How does a binder hold on to a mostly helical surface where greasy side chains lie among charged groups, polar groups and exposed backbone? It must cover the nonpolar parts without stripping polar atoms of water and leaving them unpartnered. That is the problem posed by this site on an anti-sigma factor antagonist from Phycisphaerae.

The target sequence is: MEVKEEQLNGHPVIAPQGDVDLGNSKDLQYHLRQSLNKKPKQLVVDLGGVPYMDSSGVATLVEAMQVSRRSGVSLVLCAMTPRVKSIFEIARLDKVFRIVDSRDQITNA

The starting binder, a nanobody, is: QLQLVESGGGLVQAGGSMRLSCAASGFVPLLARGWHRQAPGKQRELVAKIIRGWTDYDDSVKGRFTISRDNTKNTVYLQMNSLKVEDTAVYYCAALVFRPGVPTRYWGQGTQVTVSS

Co-folded model of the target and the binder:
């Protein structure tokens, strides 16, 4: 899968493109792990390019959250599509992650 | 089709312990397993959930309840310690199943837990 790697005010941004499923969630996991291993103050995951994800995609983000908490990295999810947001709400993960509507809301962190 | 079967409920004295089990039949991809409870006159509320190895709890049960799973038996457990009268409720196990489209939550039939003082 395509994963865009960017910077926002010096913070790494990981932006996966397309659906996240069992066939490609390991690619996303790799990119997240690589960024988290550098122990940035903050890691942003921009989900604006993700129309849908299944259980493997969601679990990949849960794993990243666990790693970020152990490493002292602030993990922020942003720009969720309506379907992905609904999945997180149904799974009761919307209160567990730091989620913002867009990257603009991160610039003051 | 996915079926969830709870066991382990019953009557217990305050301060006591009880373990609930939830066996799932049918092997479908599951995101989350969990326990909810519904006390008389109240809404059903999340008690605990587990996603792979990650666990999360309602504040009212933290430190007293532990959710775990045995993947070889496709079974989720809720260990309830230091039980209080306020824990009296029907306990439902739940599983969140991903299908194309919208995730679906499946429920067990529920098991009564009664804590007497």
């Amino acid at each position: 899968m395509e994963v865009k790697e960017e910077q926002l005010n010096g913070h790494p941004v990981i932006a996966p493109q397309g659906d996240v499923d069992l066939g490609n969630s390991k690619d996303l996991q790799y990119h997240l792990r690589q960024s988290l291993n550098k122990k940035p103050k903050q890691l942003v995951v921009d989900l604006g390019g993700v129309p849908y994800m299944d259980s493997s995609g969601v679990a990949t983000l849960v794993e990243a959250m666990q790693v970020s908490r152990r490493s002292g990295v602030s993990l922020v999810l942003c720009a969720m599509t309506p379907r992905v947001k609904s999945i997180f709400e149904i799974a009761r993960l919307d209160k567990v992650f730091r989620i913002v509507d867009s990257r603009d809301q991160i610039t003051n962190a | 089709q996915l079926q969830l079967v709870e066991s382990g409920g019953g009557l217990v004295q305050a301060g006591g312990s009880m373990r609930l089990s939830c066996a799932a039949s049918g092997f479908v991809p599951l995101l989350a397993r969990g326990w909810h409870r519904q006390a008389p006159g109240k809404q059903r509320e999340l008690v605990a959930k587990i996603i792979r190895g990650w666990t999360d709890y309602d504040d009212s049960v933290k430190g007293r309840f532990t959710i775990s799973r045995d993947n070889t038996k496709n079974t989720v457990y809720l260990q309830m310690n230091s039980l209080k009268v306020e824990d009296t409720a029907v306990y439902y196990c739940a599983a969140l199943v991903f299908r194309p489209g919208v995730p679906t939550r499946y429920w067990g039939q529920g098991t009564q837990v009664t804590v007497s003082s």

Residues are numbered sequentially along each chain, not by an antibody scheme. All structures and shifts in binding here come from a model's assessment of each predicted interface, not from measurement. Each variant is built on the running best, initially the starting design, and compared with it.

What happens with R52W, which puts a broad aromatic ring in the binder's CDR2? Predicted affinity falls sharply. The arginine rests against target A59, whereas the tryptophan variant cannot be placed reliably. A rigid ring may fit poorly where a flexible, charged chain lies.

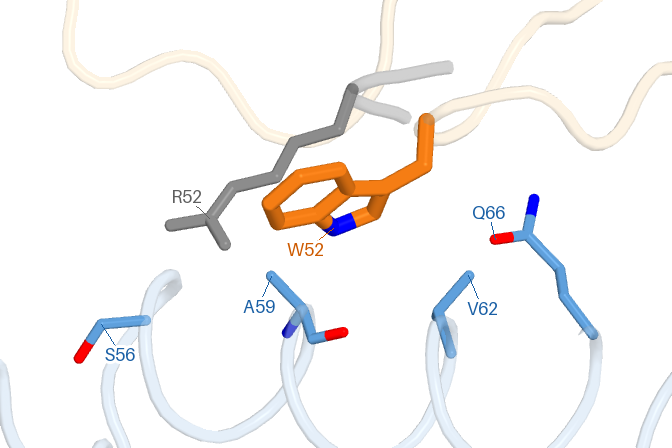
R52W is shown with the old side chain in gray, the new one in orange, and target S56, A59, V62 and Q66 in blue. In every panel, a dashed line is a polar contact in that particular model; the text follows the consensus of the predictions, so the two can differ.

How does exchanging one aromatic for another in CDR2, W54Y, turn out? It is expected to reduce affinity. The tryptophan lies across target V62, M65, Q66, L93 and V96, a largely nonpolar patch. The tyrosine variant's pose is uncertain, so poorer coverage by a smaller ring is only an inference.

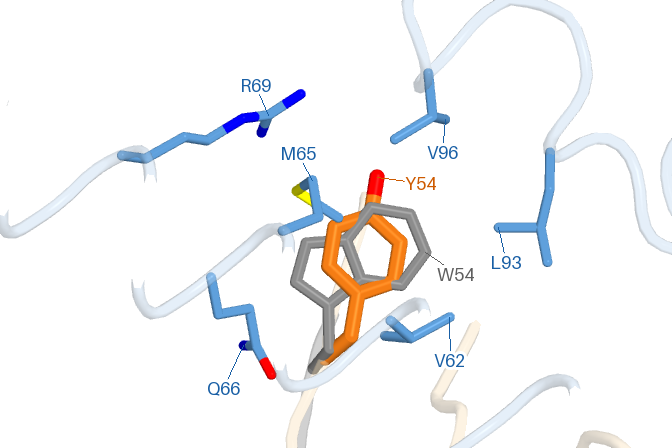
W54Y is shown with target V62, M65, Q66, L93 and V96.

What follows when F98V trades a CDR3 ring for a short, branched side chain? Predicted affinity rises, and this variant becomes the running best. Valine keeps the phenylalanine's contacts with target D54, S55 and I87, and its backbone now hydrogen-bonds to S55. Binder P29 also gains a backbone bond to S55, and binder P100 settles against target Y52. The smaller residue probably lets the loop seat more closely.

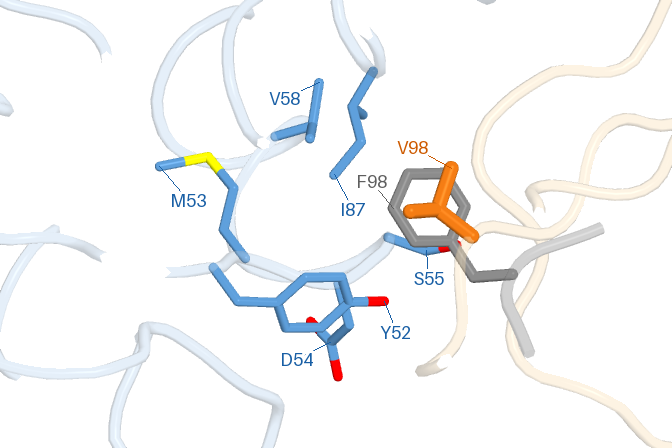
F98V is shown with target Y52, D54, S55 and I87.

What if I51A shrinks a CDR2 residue while L96Y enlarges one in CDR3? A large loss of affinity is predicted. In the running best, I51 meets target A59, V62 and L93, and L96 meets target A91. The variant has no trustworthy pose, and the loss could come from a cavity, from crowding or from both.

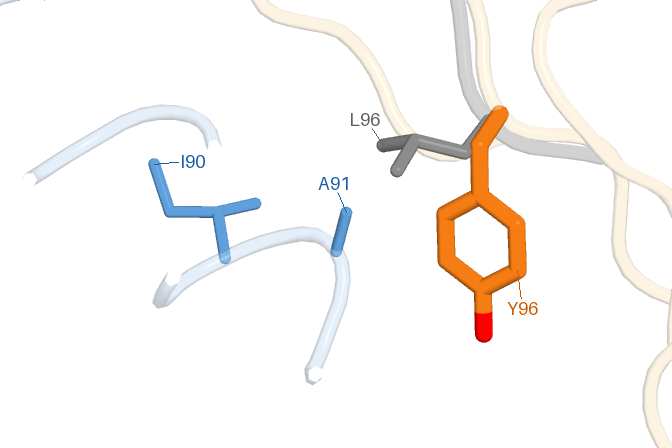
L96Y is shown near target I90 and A91, with the variant laid onto the earlier design's pose.

How does CDR1 respond to L31Q, similar in size but polar? Predicted affinity drops steeply. Leucine sits against target S55, V58 and A59, while the glutamine variant finds no dependable placement. An amide is probably costly to bury against so much hydrocarbon.

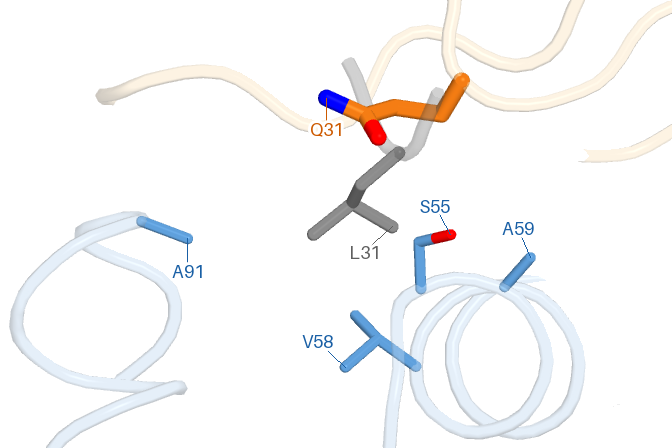
L31Q is shown with target S55, V58, A59 and A91.

What does G53S, adding a small hydroxyl side chain to CDR2, do? It is expected to enhance affinity and is carried forward. Glycine only grazes target Q66, but serine hydrogen-bonds to it. Giving that amide a partner plausibly explains the gain, and serine may also steady the loop.

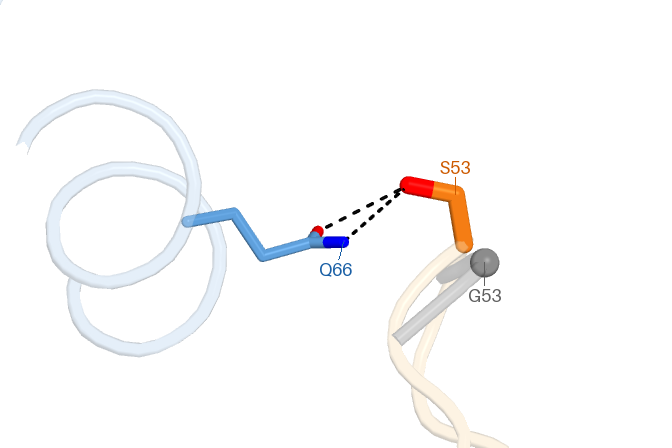
G53S is shown with target Q66.

Where do two polar changes, A32E in CDR1 and V97S in CDR3, lead? Predicted affinity rises, and both join the running best. Alanine has no consistent target contact and the glutamate merely brushes target A91, while position 97 skims target S55 before and after. Binder V98 gains packing against S55, but hydrogen bonds from binder P29 to S55 and from binder K49 to the target's R92 backbone disappear. These contacts do not clearly explain the gain, and neither change can be credited alone.

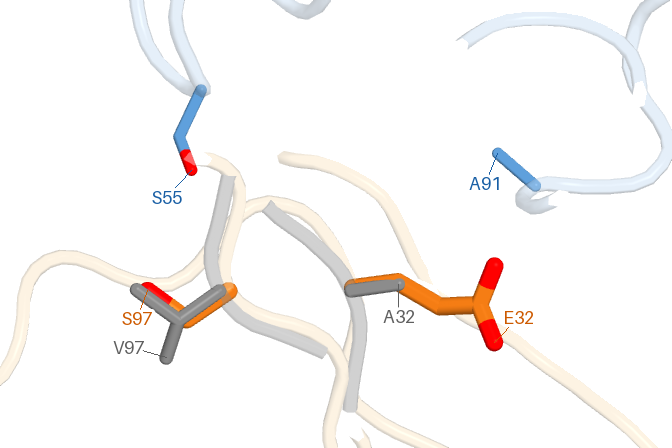
A32E and V97S are shown with target S55 and A91.

What comes of W54F, which offers a purely hydrocarbon ring? Predicted affinity falls. Phenylalanine still meets target V62, M65, Q66 and V96 but no longer reaches L93. Together with the tyrosine result, this suggests that the patch favors the full breadth of tryptophan.

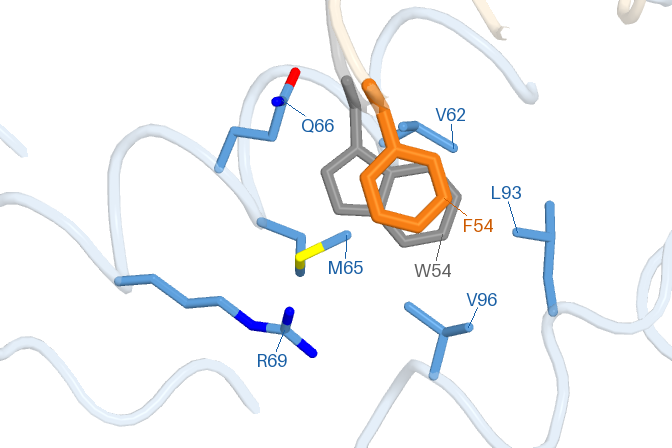
W54F is shown with target V62, M65, Q66, L93 and V96.

How do two branched residues in CDR2, R52I and S53T, fare? They are expected to reduce affinity greatly. In the running best, R52 now forms a salt bridge with target E63, packs against it and A59, and hydrogen-bonds to the target's S56 backbone. Isoleucine retains only the A59 contact. Threonine keeps the side-chain bond to target Q66 but not the backbone one, and binder L31 loses its backbone bond to target S55. The thinner polar network is a likely cause, though the two changes cannot be separated.

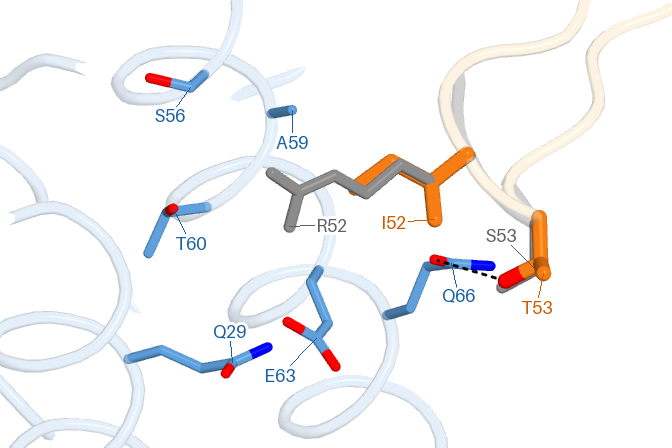
R52I and S53T are shown with target S56, A59, E63 and Q66.

What is the effect of moving a single methyl branch, as in L31I? Predicted affinity falls a long way. Isoleucine still touches target S55 and V58, but lacks the leucine's A59 contact and backbone bond to S55. Binder V98 also loses packing against S55. Shape appears to matter here as well as hydrophobicity.

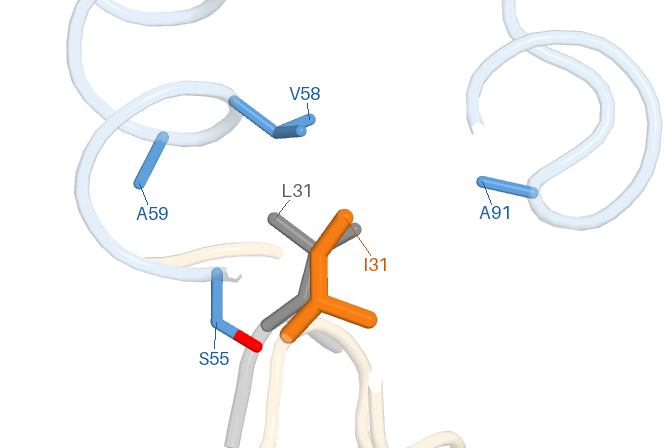
L31I is shown with target S55, V58, A59 and A91.

Suppose R52K swaps one positive residue for another while S53G restores glycine: what then? The predicted loss of affinity is large. Lysine touches target A59 but misses the arginine's links to E63 and S56. Glycine holds target Q66 through its backbone alone, and binder L31 again loses its bond to target S55. The earlier G53S result suggests that removing serine contributes, and charge alone does not reproduce the arginine's contacts.

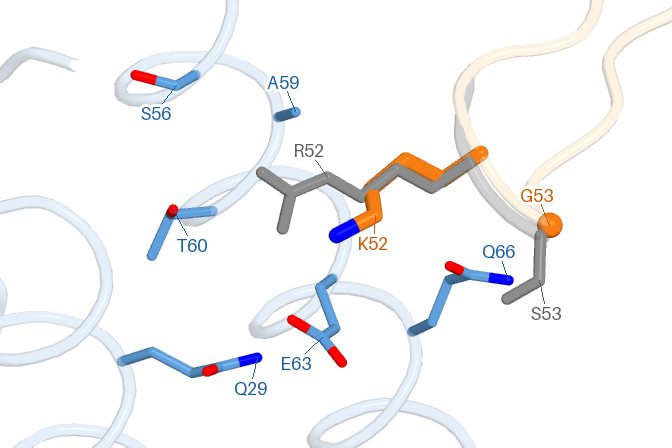
R52K and S53G are shown with target S56, A59, E63 and Q66.

What does a larger nonpolar surface in CDR2, I51W, bring? It is expected to reduce affinity severely. Isoleucine nestles among target A59, V62 and L93, whereas the model cannot settle on a pose with tryptophan. The space is probably too tight for a double ring.

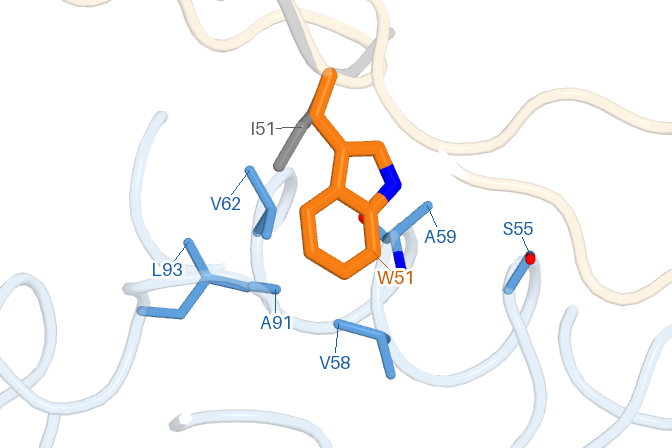
I51W is shown near target A59, V62 and L93, with the variant laid onto the earlier design's pose.

And if L31V shortens the CDR1 leucine? Predicted affinity falls heavily. Valine still contacts target S55, V58 and A59, but the backbone bond to S55 is gone. Valine and isoleucine both branch right beside the backbone, which may disturb its approach to the target.

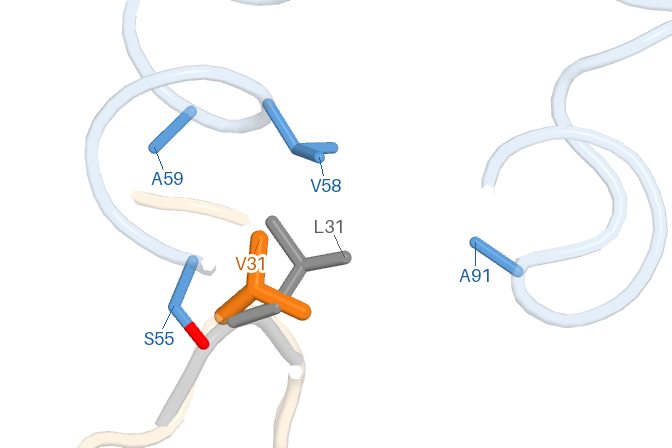
L31V is shown with target S55, V58, A59 and A91.

What results when S53H adds a ring to CDR2 and W54L takes the neighboring aromatic away? Affinity is predicted to be much lower. Histidine keeps only the backbone bond to target Q66. Leucine reaches target V62, M65 and V96 but not Q66 or L93, and binder V98 loses packing against target S55. Both changes remove contacts that earlier variants suggest are useful, so both may contribute.

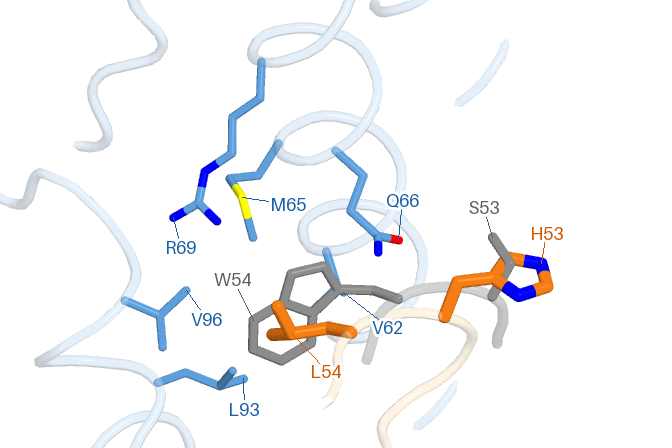
S53H and W54L are shown with target V62, M65, Q66, L93 and V96.

How does a shorter CDR2 residue, R52S, combine with a longer CDR3 residue, V98I? The pair is expected to reduce affinity. Serine hydrogen-bonds to target E63 but gives up the salt bridge and the S56 and A59 contacts. Isoleucine keeps the valine's packing partners, yet its backbone bonds to target Y52 instead of S55. Binder L31 loses its S55 bond, and binder I51 its A59 contact. The remaining link to E63 may be why this loss is milder than in the other position 52 variants, although the accompanying changes differ.

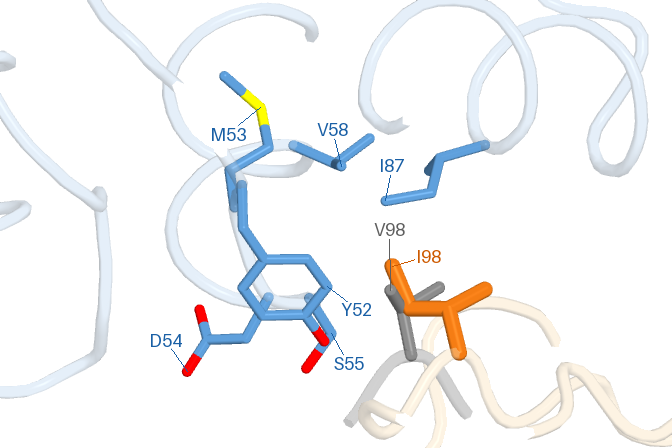
V98I is shown with target Y52, D54, S55 and I87.

What about R105Y, replacing a charge with an aromatic ring in CDR3? Predicted affinity is essentially unchanged, and the running best stays. Arginine hydrogen-bonds to the backbone of target I90, a residue that tyrosine only brushes. That bond seems to add little, perhaps because water can replace it.

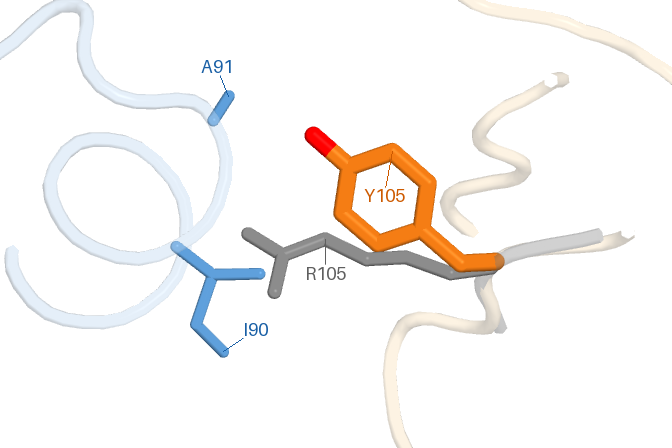
R105Y is shown with target I90 and A91.

What do L30E in CDR1 and S97A in CDR3 do together? Predicted affinity holds about level, and neither is kept. Both positions make only glancing contact with target S55, before and after. Binder P29 regains its backbone bond to S55, while binder R52 loses packing against target E63. The changed side chains probably lie at the rim, where chemistry matters less.

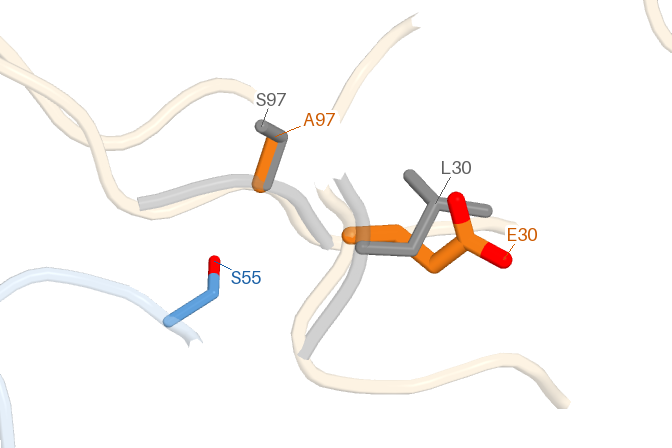
L30E and S97A are shown with target S55.

The best design overall carries A32E, G53S, V97S and F98V. Its interface is modelled with confidence, and its predicted affinity is far above that of the start.

Its sequence is: QLQLVESGGGLVQAGGSMRLSCAASGFVPLLERGWHRQAPGKQRELVAKIIRSWTDYDDSVKGRFTISRDNTKNTVYLQMNSLKVEDTAVYYCAALSVRPGVPTRYWGQGTQVTVSS

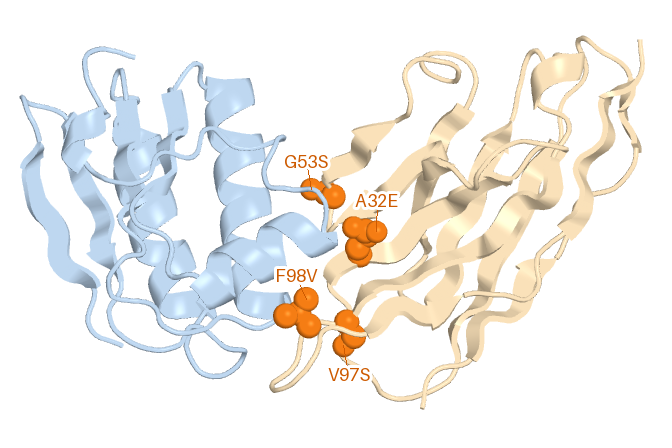
The final complex is shown with the target in pale blue, the binder in pale orange, and the side chains that differ from the start as orange spheres.

What, then, does this target want? The predictions favor closely fitted nonpolar residues on the binder: leucine at 31 against target V58 and A59, isoleucine at 51 against A59, V62 and L93, and tryptophan at 54 across V62, M65, L93 and V96. At binder position 98 they favor a compact valine, which meets target I87 while its backbone bonds to S55. Beside these they favor specific polar partners, with arginine at 52 for target E63 and the S56 backbone, and serine at 53 for target Q66.

Binder positions 30, 97 and 105 appear more tolerant, and glutamate at 32 with serine at 97 is supported only as a pair. The predictions argue against glutamine or beta-branched residues at 31, a bulky ring at 51 or 98, smaller side chains at 54, and giving up the arginine at 52.